# Variants of a minibinder against a Pseudomonas relaxosome component

The target is a relaxosome component from Pseudomonas.

Target sequence: MAEQPPKTRVLTLRVGEDDHTEILRKTKEAGMTTSEFLRDVFINAKLTFNVKAAKPQDYHRLLFFYNKTSNNINQLAHQVNAAHRRGVISEKTYTLWLNKLTAIEALLLAGVSDAD

Starting binder sequence: MSPEERRRERRAQELDREKDAVTRAIKAKNVEAEKYPMSAPEWRRLQYEILGLNAKAKRLNDQLLAV

All structures here are computed models of the complex, and all binding outcomes are predictions, not measurements.

## 1. Thr23Asn + Leu65Ala

The predicted effect of Thr23Asn + Leu65Ala is positive, and this mutant becomes the working design. In the binder's first helix, Thr23 has no stable target partner, whereas Asn23 grazes target Asn71. In the second helix, Leu65 rests against target Leu98, while the smaller alanine only brushes target Asn81 and Tyr94. Binder Lys19 also gains a hydrogen bond to target His78. That bond may contribute, but neither change can be credited alone.

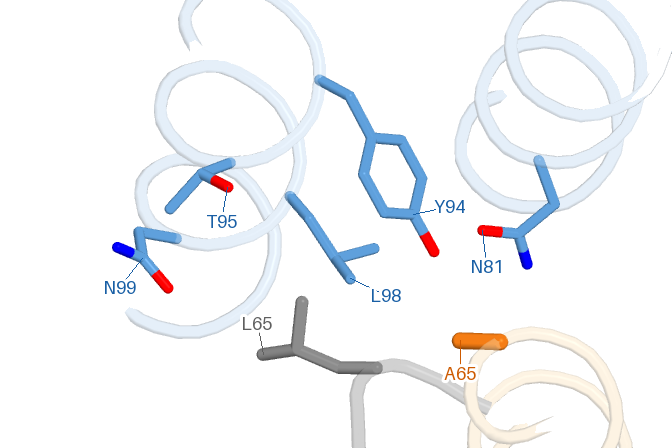
Leu65Ala near target Asn81, Tyr94 and Leu98, with the old side chain in gray, the new one in orange and target residues in blue. Throughout, dashed lines are the polar contacts of just the one model drawn; the description keeps to bonds found in a majority of the models.

## 2. Gln47Asn

Computed binding goes down with Gln47Asn. In the second helix, either amide lies against target Leu63 and hydrogen-bonds to target Asn67, and the mutant even adds packing from binder Met38 and Tyr48 to target Phe64 and Tyr59, respectively. The contacts do not explain the decline, though a side chain one carbon shorter may bond with poorer geometry. Gln47 stays.

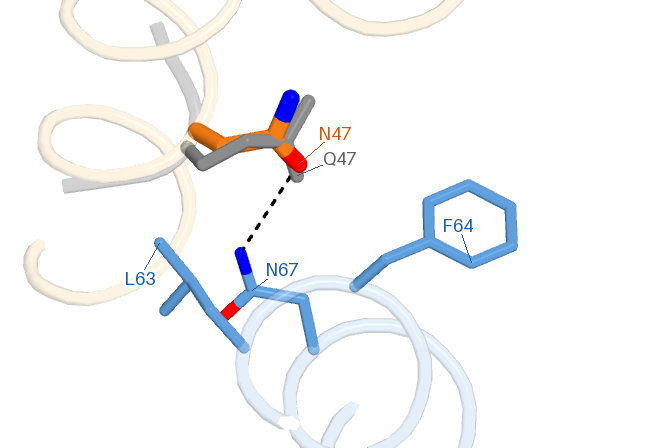
Gln47Asn beside target Leu63, Phe64 and Asn67.

## 3. Asn54His

Asn54His has a strongly negative predicted effect. Asn54, midway along the second helix, hydrogen-bonds to the backbone of target Asn67 and to target Asn71, fits against target Ser70 and Asn71, and shares a backbone hydrogen bond with target Asn74. The histidine mutant cannot be placed reliably on the target, so its contacts are unknown. A ring may be too bulky for this closely fitted polar site, and Asn54 is kept.

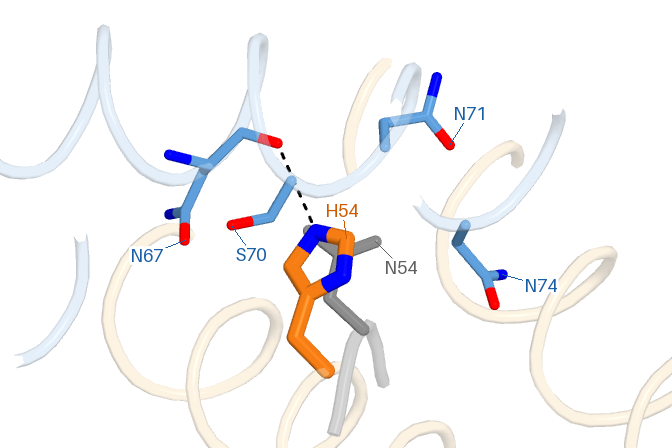
Asn54His with target Asn67, Ser70, Asn71 and Asn74.

## 4. Arg44Leu

With Arg44Leu, computed binding goes up, and the change joins the working design. Both side chains lean on target His60 from early in the second helix. Nearby, binder Met38 gains a backbone hydrogen bond with His60 and binder Tyr48 a hydrogen bond to target Tyr59, while binder Leu51 loses touch with target Leu63. A compact, uncharged side chain may let this end of the interface settle more favorably.

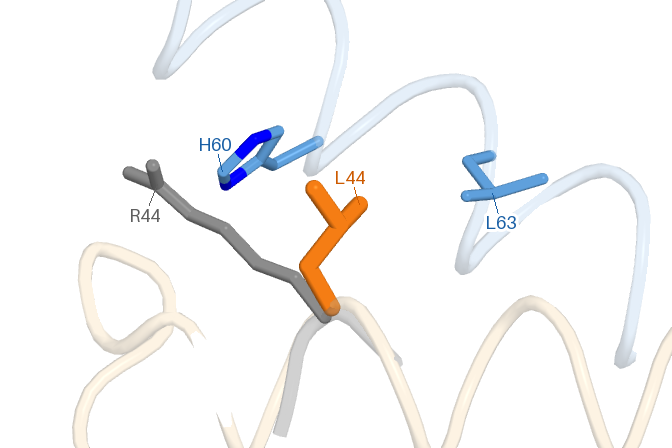
Arg44Leu next to target His60 and Leu63.

## 5. Lys19Ser + Asn54Tyr + Ala65Val

Lys19Ser + Asn54Tyr + Ala65Val sends computed binding sharply down, and none of it is retained. Ser19 still touches target His78 but lacks lysine's hydrogen bond. Tyr54 lies against target Ser70 and Asn74 and bonds to target Glu105, giving up asparagine's bonds to target Asn67, Asn71 and Asn74. Val65 adds only a faint contact with target Leu98.

New links from binder Asp16 to target His78 and Arg85 do not compensate. Given the histidine result, the ring at position 54 is the likeliest cause, though it is not isolated here.

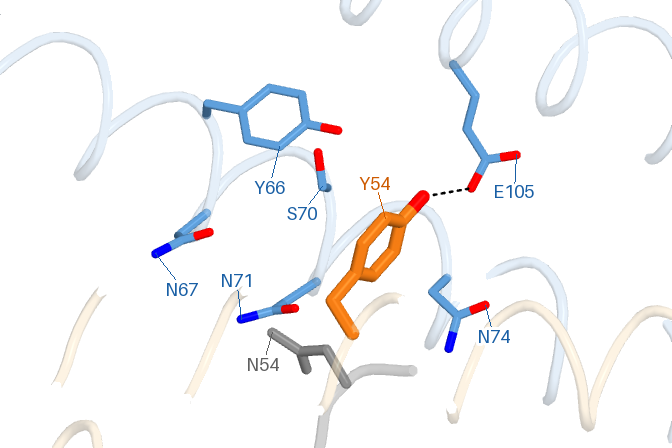
Asn54Tyr among target Asn67, Ser70, Asn71, Asn74 and Glu105.

## 6. Lys19Arg

The predicted effect of Lys19Arg is positive, so the working design takes it up. From the first helix, arginine lies against target His78 and hydrogen-bonds to it, just as lysine does. The unchanged contacts leave the gain unexplained, although the flat guanidinium group may meet the histidine ring more favorably.

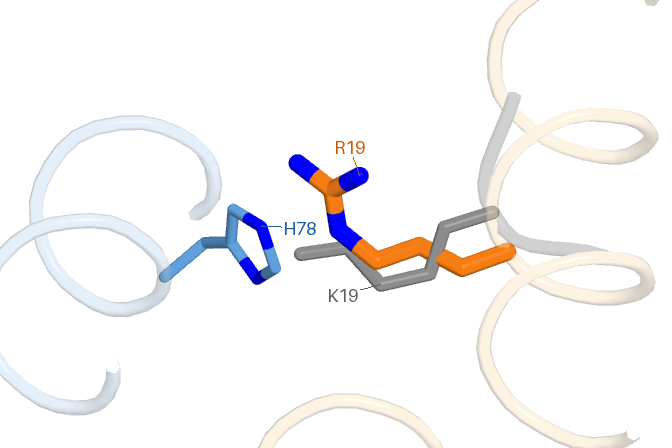
Lys19Arg alongside target His78.

## 7. Gln47Gly + Ala57Ile + Asn61Arg

Computed binding goes far down for Gln47Gly + Ala57Ile + Asn61Arg, leaving the working design as it is. All three changes lie in the second helix. Gly47 keeps the backbone hydrogen bond with target Asn67 but loses the other bond to it, and both this position and binder Tyr48 lose contact with target Leu63. Ile57 presses more fully against target Asn74 than alanine does.

Asn61 bonds to the backbone of target Asn74 and touches target His78; Arg61 instead bonds to the Asn74 side chain and touches target Ala77. Glycine's missing side chain and weak helix preference are plausible causes, but the other changes may share the cost.

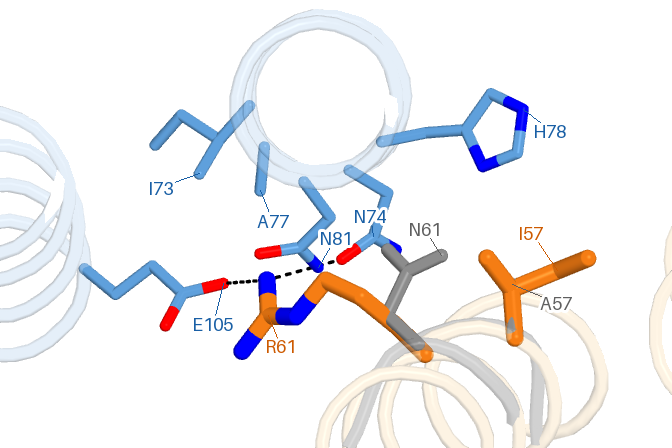
Asn61Arg and Ala57Ile near target Asn74, Ala77 and His78, with the old binder laid onto the new pose.

## 8. Asn54Gln

For Asn54Gln, the predicted effect is negative. Glutamine preserves the bond to the backbone of target Asn67 and the fit against target Ser70 and Asn71, but trades the hydrogen bond to Asn71 for an added one to target Asn74. The penalty is smaller than with histidine, which suggests that the site suits an amide and prefers the shorter one. Asn54 remains.

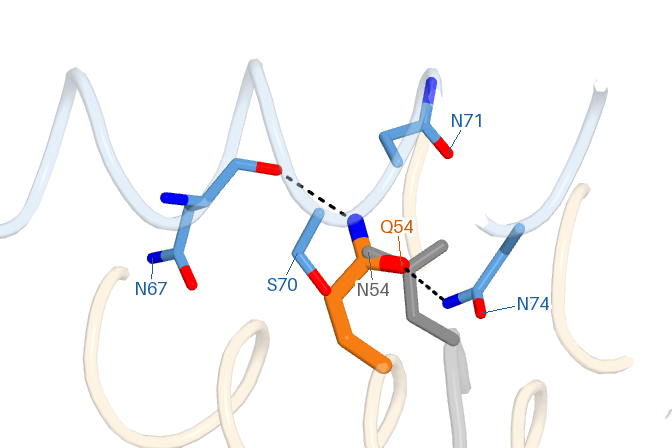
Asn54Gln facing target Asn67, Ser70, Asn71 and Asn74.

## 9. Ile50Trp

Ile50Trp drives computed binding steeply down and is set aside. Ile50 sits against target Asn67, between binder Gln47 and Asn54 on the second helix. With tryptophan, the modeled complex is too uncertain for contacts to be read. The large indole probably crowds a spot where both neighbors need to approach Asn67 closely.

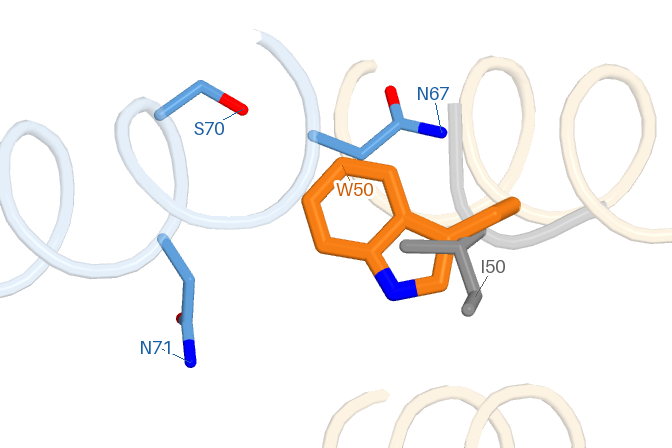
Ile50Trp by target Asn67, Ser70 and Asn71.

## 10. Trp43Phe

Trp43Phe leaves computed binding about the same. Near the start of the second helix, tryptophan spans target His60 and Phe64, while phenylalanine reaches only Phe64. Binder Leu44 gains contact with target Tyr59, and binder Gln47 with target Phe64, which may offset the smaller ring. The working design keeps Trp43.

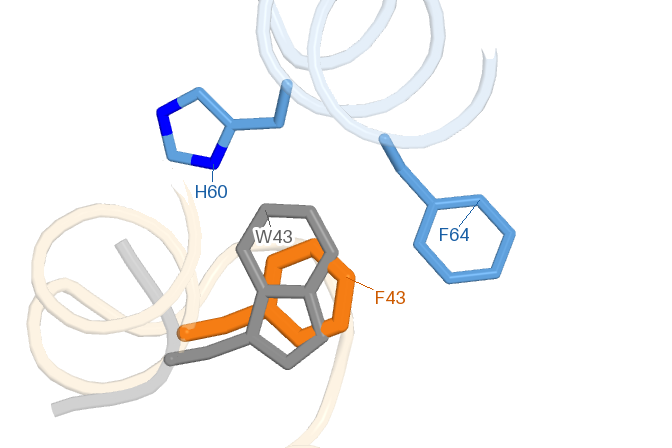
Trp43Phe with target His60 and Phe64.

## 11. Leu44Ile

The predicted effect of Leu44Ile is neutral. Both isomers rest against target His60, so this position seems to accept a medium-sized aliphatic side chain with either branching pattern. Leu44 is retained.

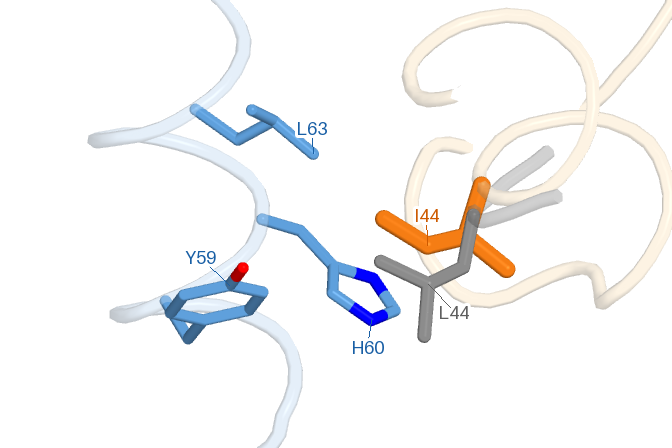
Leu44Ile near target Tyr59, His60 and Leu63.

## 12. Ile50Thr + Asn61Ser + Ala65Ser

Computed binding goes down with Ile50Thr + Asn61Ser + Ala65Ser, and the mutant is dropped. Thr50 still meets target Asn67, and Ser65 skims target Asn81 and Tyr94 as alanine does. Ser61 loses the bond to the backbone of target Asn74 and the contact with target His78, and only just reaches Asn81. Serine's short reach at position 61 is the most visible explanation, though the added polarity at 50 and 65 could also matter.

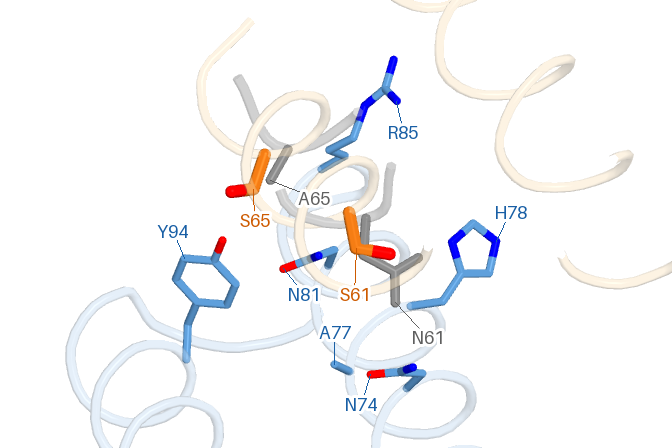
Asn61Ser and Ala65Ser with target Asn74, His78, Asn81 and Tyr94.

## 13. Arg19Ile + Asn23Ser + Asn30Asp

Arg19Ile + Asn23Ser + Asn30Asp has a positive predicted effect, and all three first-helix changes enter the working design. Ile19 stays against target His78 without arginine's hydrogen bond, and Ser23 gives up the light touch on target Asn71. Asp30 turns a marginal contact with target Lys68 into a salt bridge.

Elsewhere, binder Asp16 gains a hydrogen bond to target His78 and a salt bridge with target Arg85, which binder Ala12 now touches too. Binder Asn54 loses its bond to target Asn71. Better charge pairing plausibly accounts for the gain, but the share of each change is unknown.

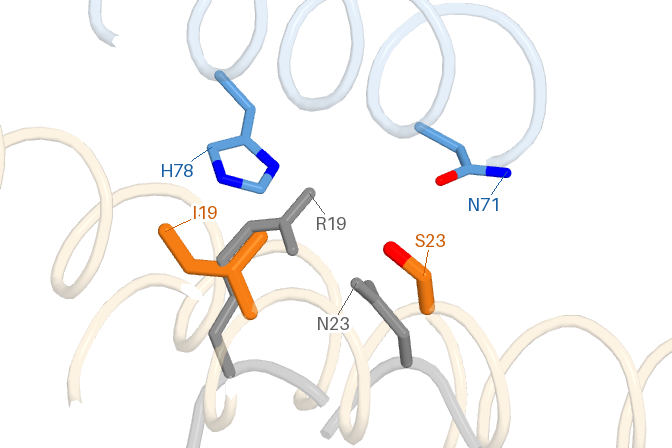
Arg19Ile and Asn23Ser beside target Asn71 and His78.

## 14. Asp16Ser

Computed binding holds roughly steady with Asp16Ser. Serine, in the first helix, keeps the hydrogen bond to target His78 but cannot form the salt bridge with target Arg85. That charge pair therefore appears dispensable, perhaps because water competes for it. Asp16 stays in the working design.

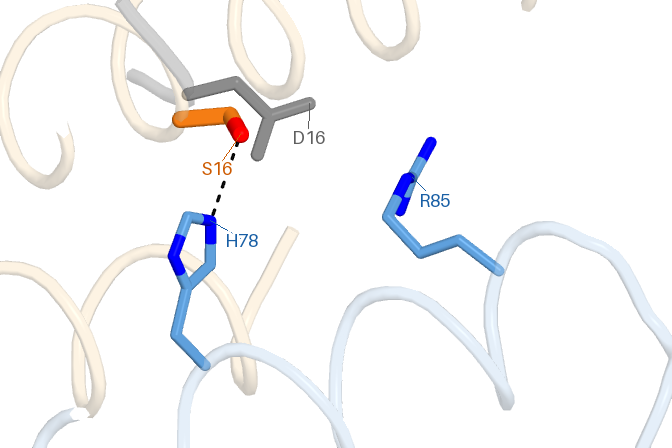
Asp16Ser next to target His78 and Arg85.

## 15. Leu51Asn + Asn61Gln + Leu64Asp

The predicted effect of Leu51Asn + Asn61Gln + Leu64Asp is strongly negative, so these second-helix changes are discarded. Asn51 exchanges leucine's contact with the ring of target Tyr66 for a hydrogen bond to target Asn67. Gln61 keeps asparagine's contacts and adds a bond to target Asn81. Asp64 replaces packing against target Asn81 and Arg85 with a salt bridge to Arg85.

Binder Lys58 gains a salt bridge with target Glu105, while binder Asp16 loses its bond to target His78 and binder Ile26 its contact with target Asn71. The new polar pairs may fail to repay the loss of the leucines' nonpolar surface, since polar groups must shed water to bind.

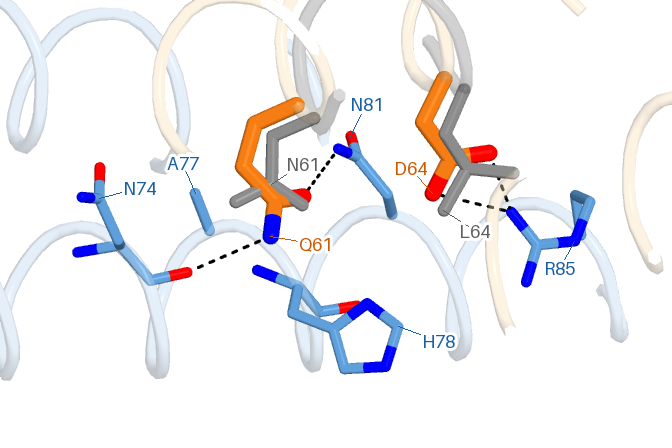
Asn61Gln and Leu64Asp near target Asn74, His78, Asn81 and Arg85.

## 16. Asp16Ser + Asp20Arg

With Asp16Ser + Asp20Arg, computed binding is essentially unchanged, and neither change is adopted. Ser16 again keeps the bond to target His78 and loses the salt bridge with target Arg85. Position 20, a turn further along the first helix, only grazes His78 with either charge, which may be why the reversal matters little.

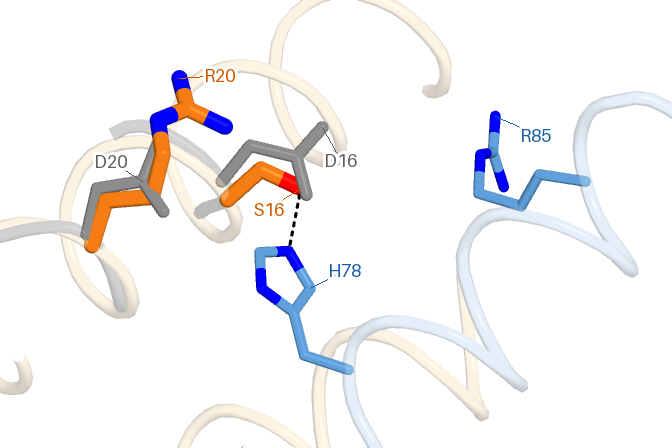
Asp16Ser and Asp20Arg with target His78 and Arg85.

## The resulting design

The best design of the series is mutant 13, whose predicted binding is far better than the start's and whose modeled interface is confident. Relative to the start, it carries Lys19Ile + Thr23Ser + Asn30Asp + Arg44Leu + Leu65Ala.

Final binder sequence: MSPEERRRERRAQELDREIDAVSRAIKAKDVEAEKYPMSAPEWLRLQYEILGLNAKAKRLNDQLAAV

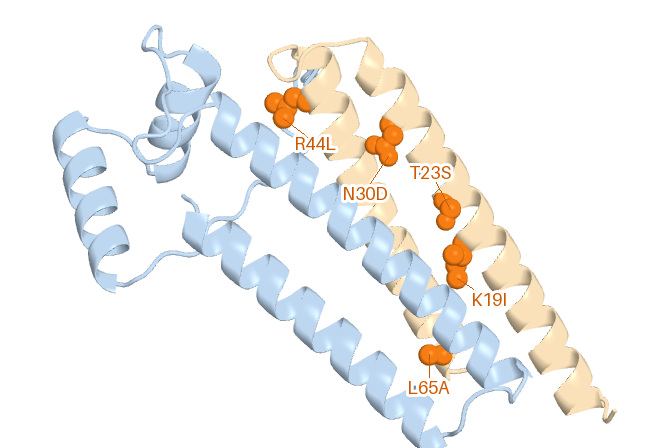
The whole final complex, with the target in pale blue, the binder in pale orange and side chains that differ from the start as orange spheres.

## What this target wants from a binder

At the center, the predictions favor amides of the right length along the binder's second helix. Gln47 serves target Leu63 and Asn67, and Asn54 fits among target Asn67, Ser70, Asn71 and Asn74, with Ile50 between the two. Binder Asn61, bonded to the backbone of target Asn74, also looks useful, though it is changed only in combinations.

Around this center, they favor nonpolar packing: tryptophan or phenylalanine at binder position 43 against target Phe64, leucine or isoleucine at 44 against target His60, and probably the leucines at 51 and 64. On the first helix, the favored combination sets Ile19 against target His78 and Asp30 opposite target Lys68. Binder position 16 accepts aspartate or serine, both bonding to His78, and position 20 seems tolerant.

The predictions argue against rings at binder positions 50 and 54, a longer amide at 54 and a shorter side chain at 47. They also caution against trading the interface leucines for polar residues, even when new hydrogen bonds and salt bridges appear.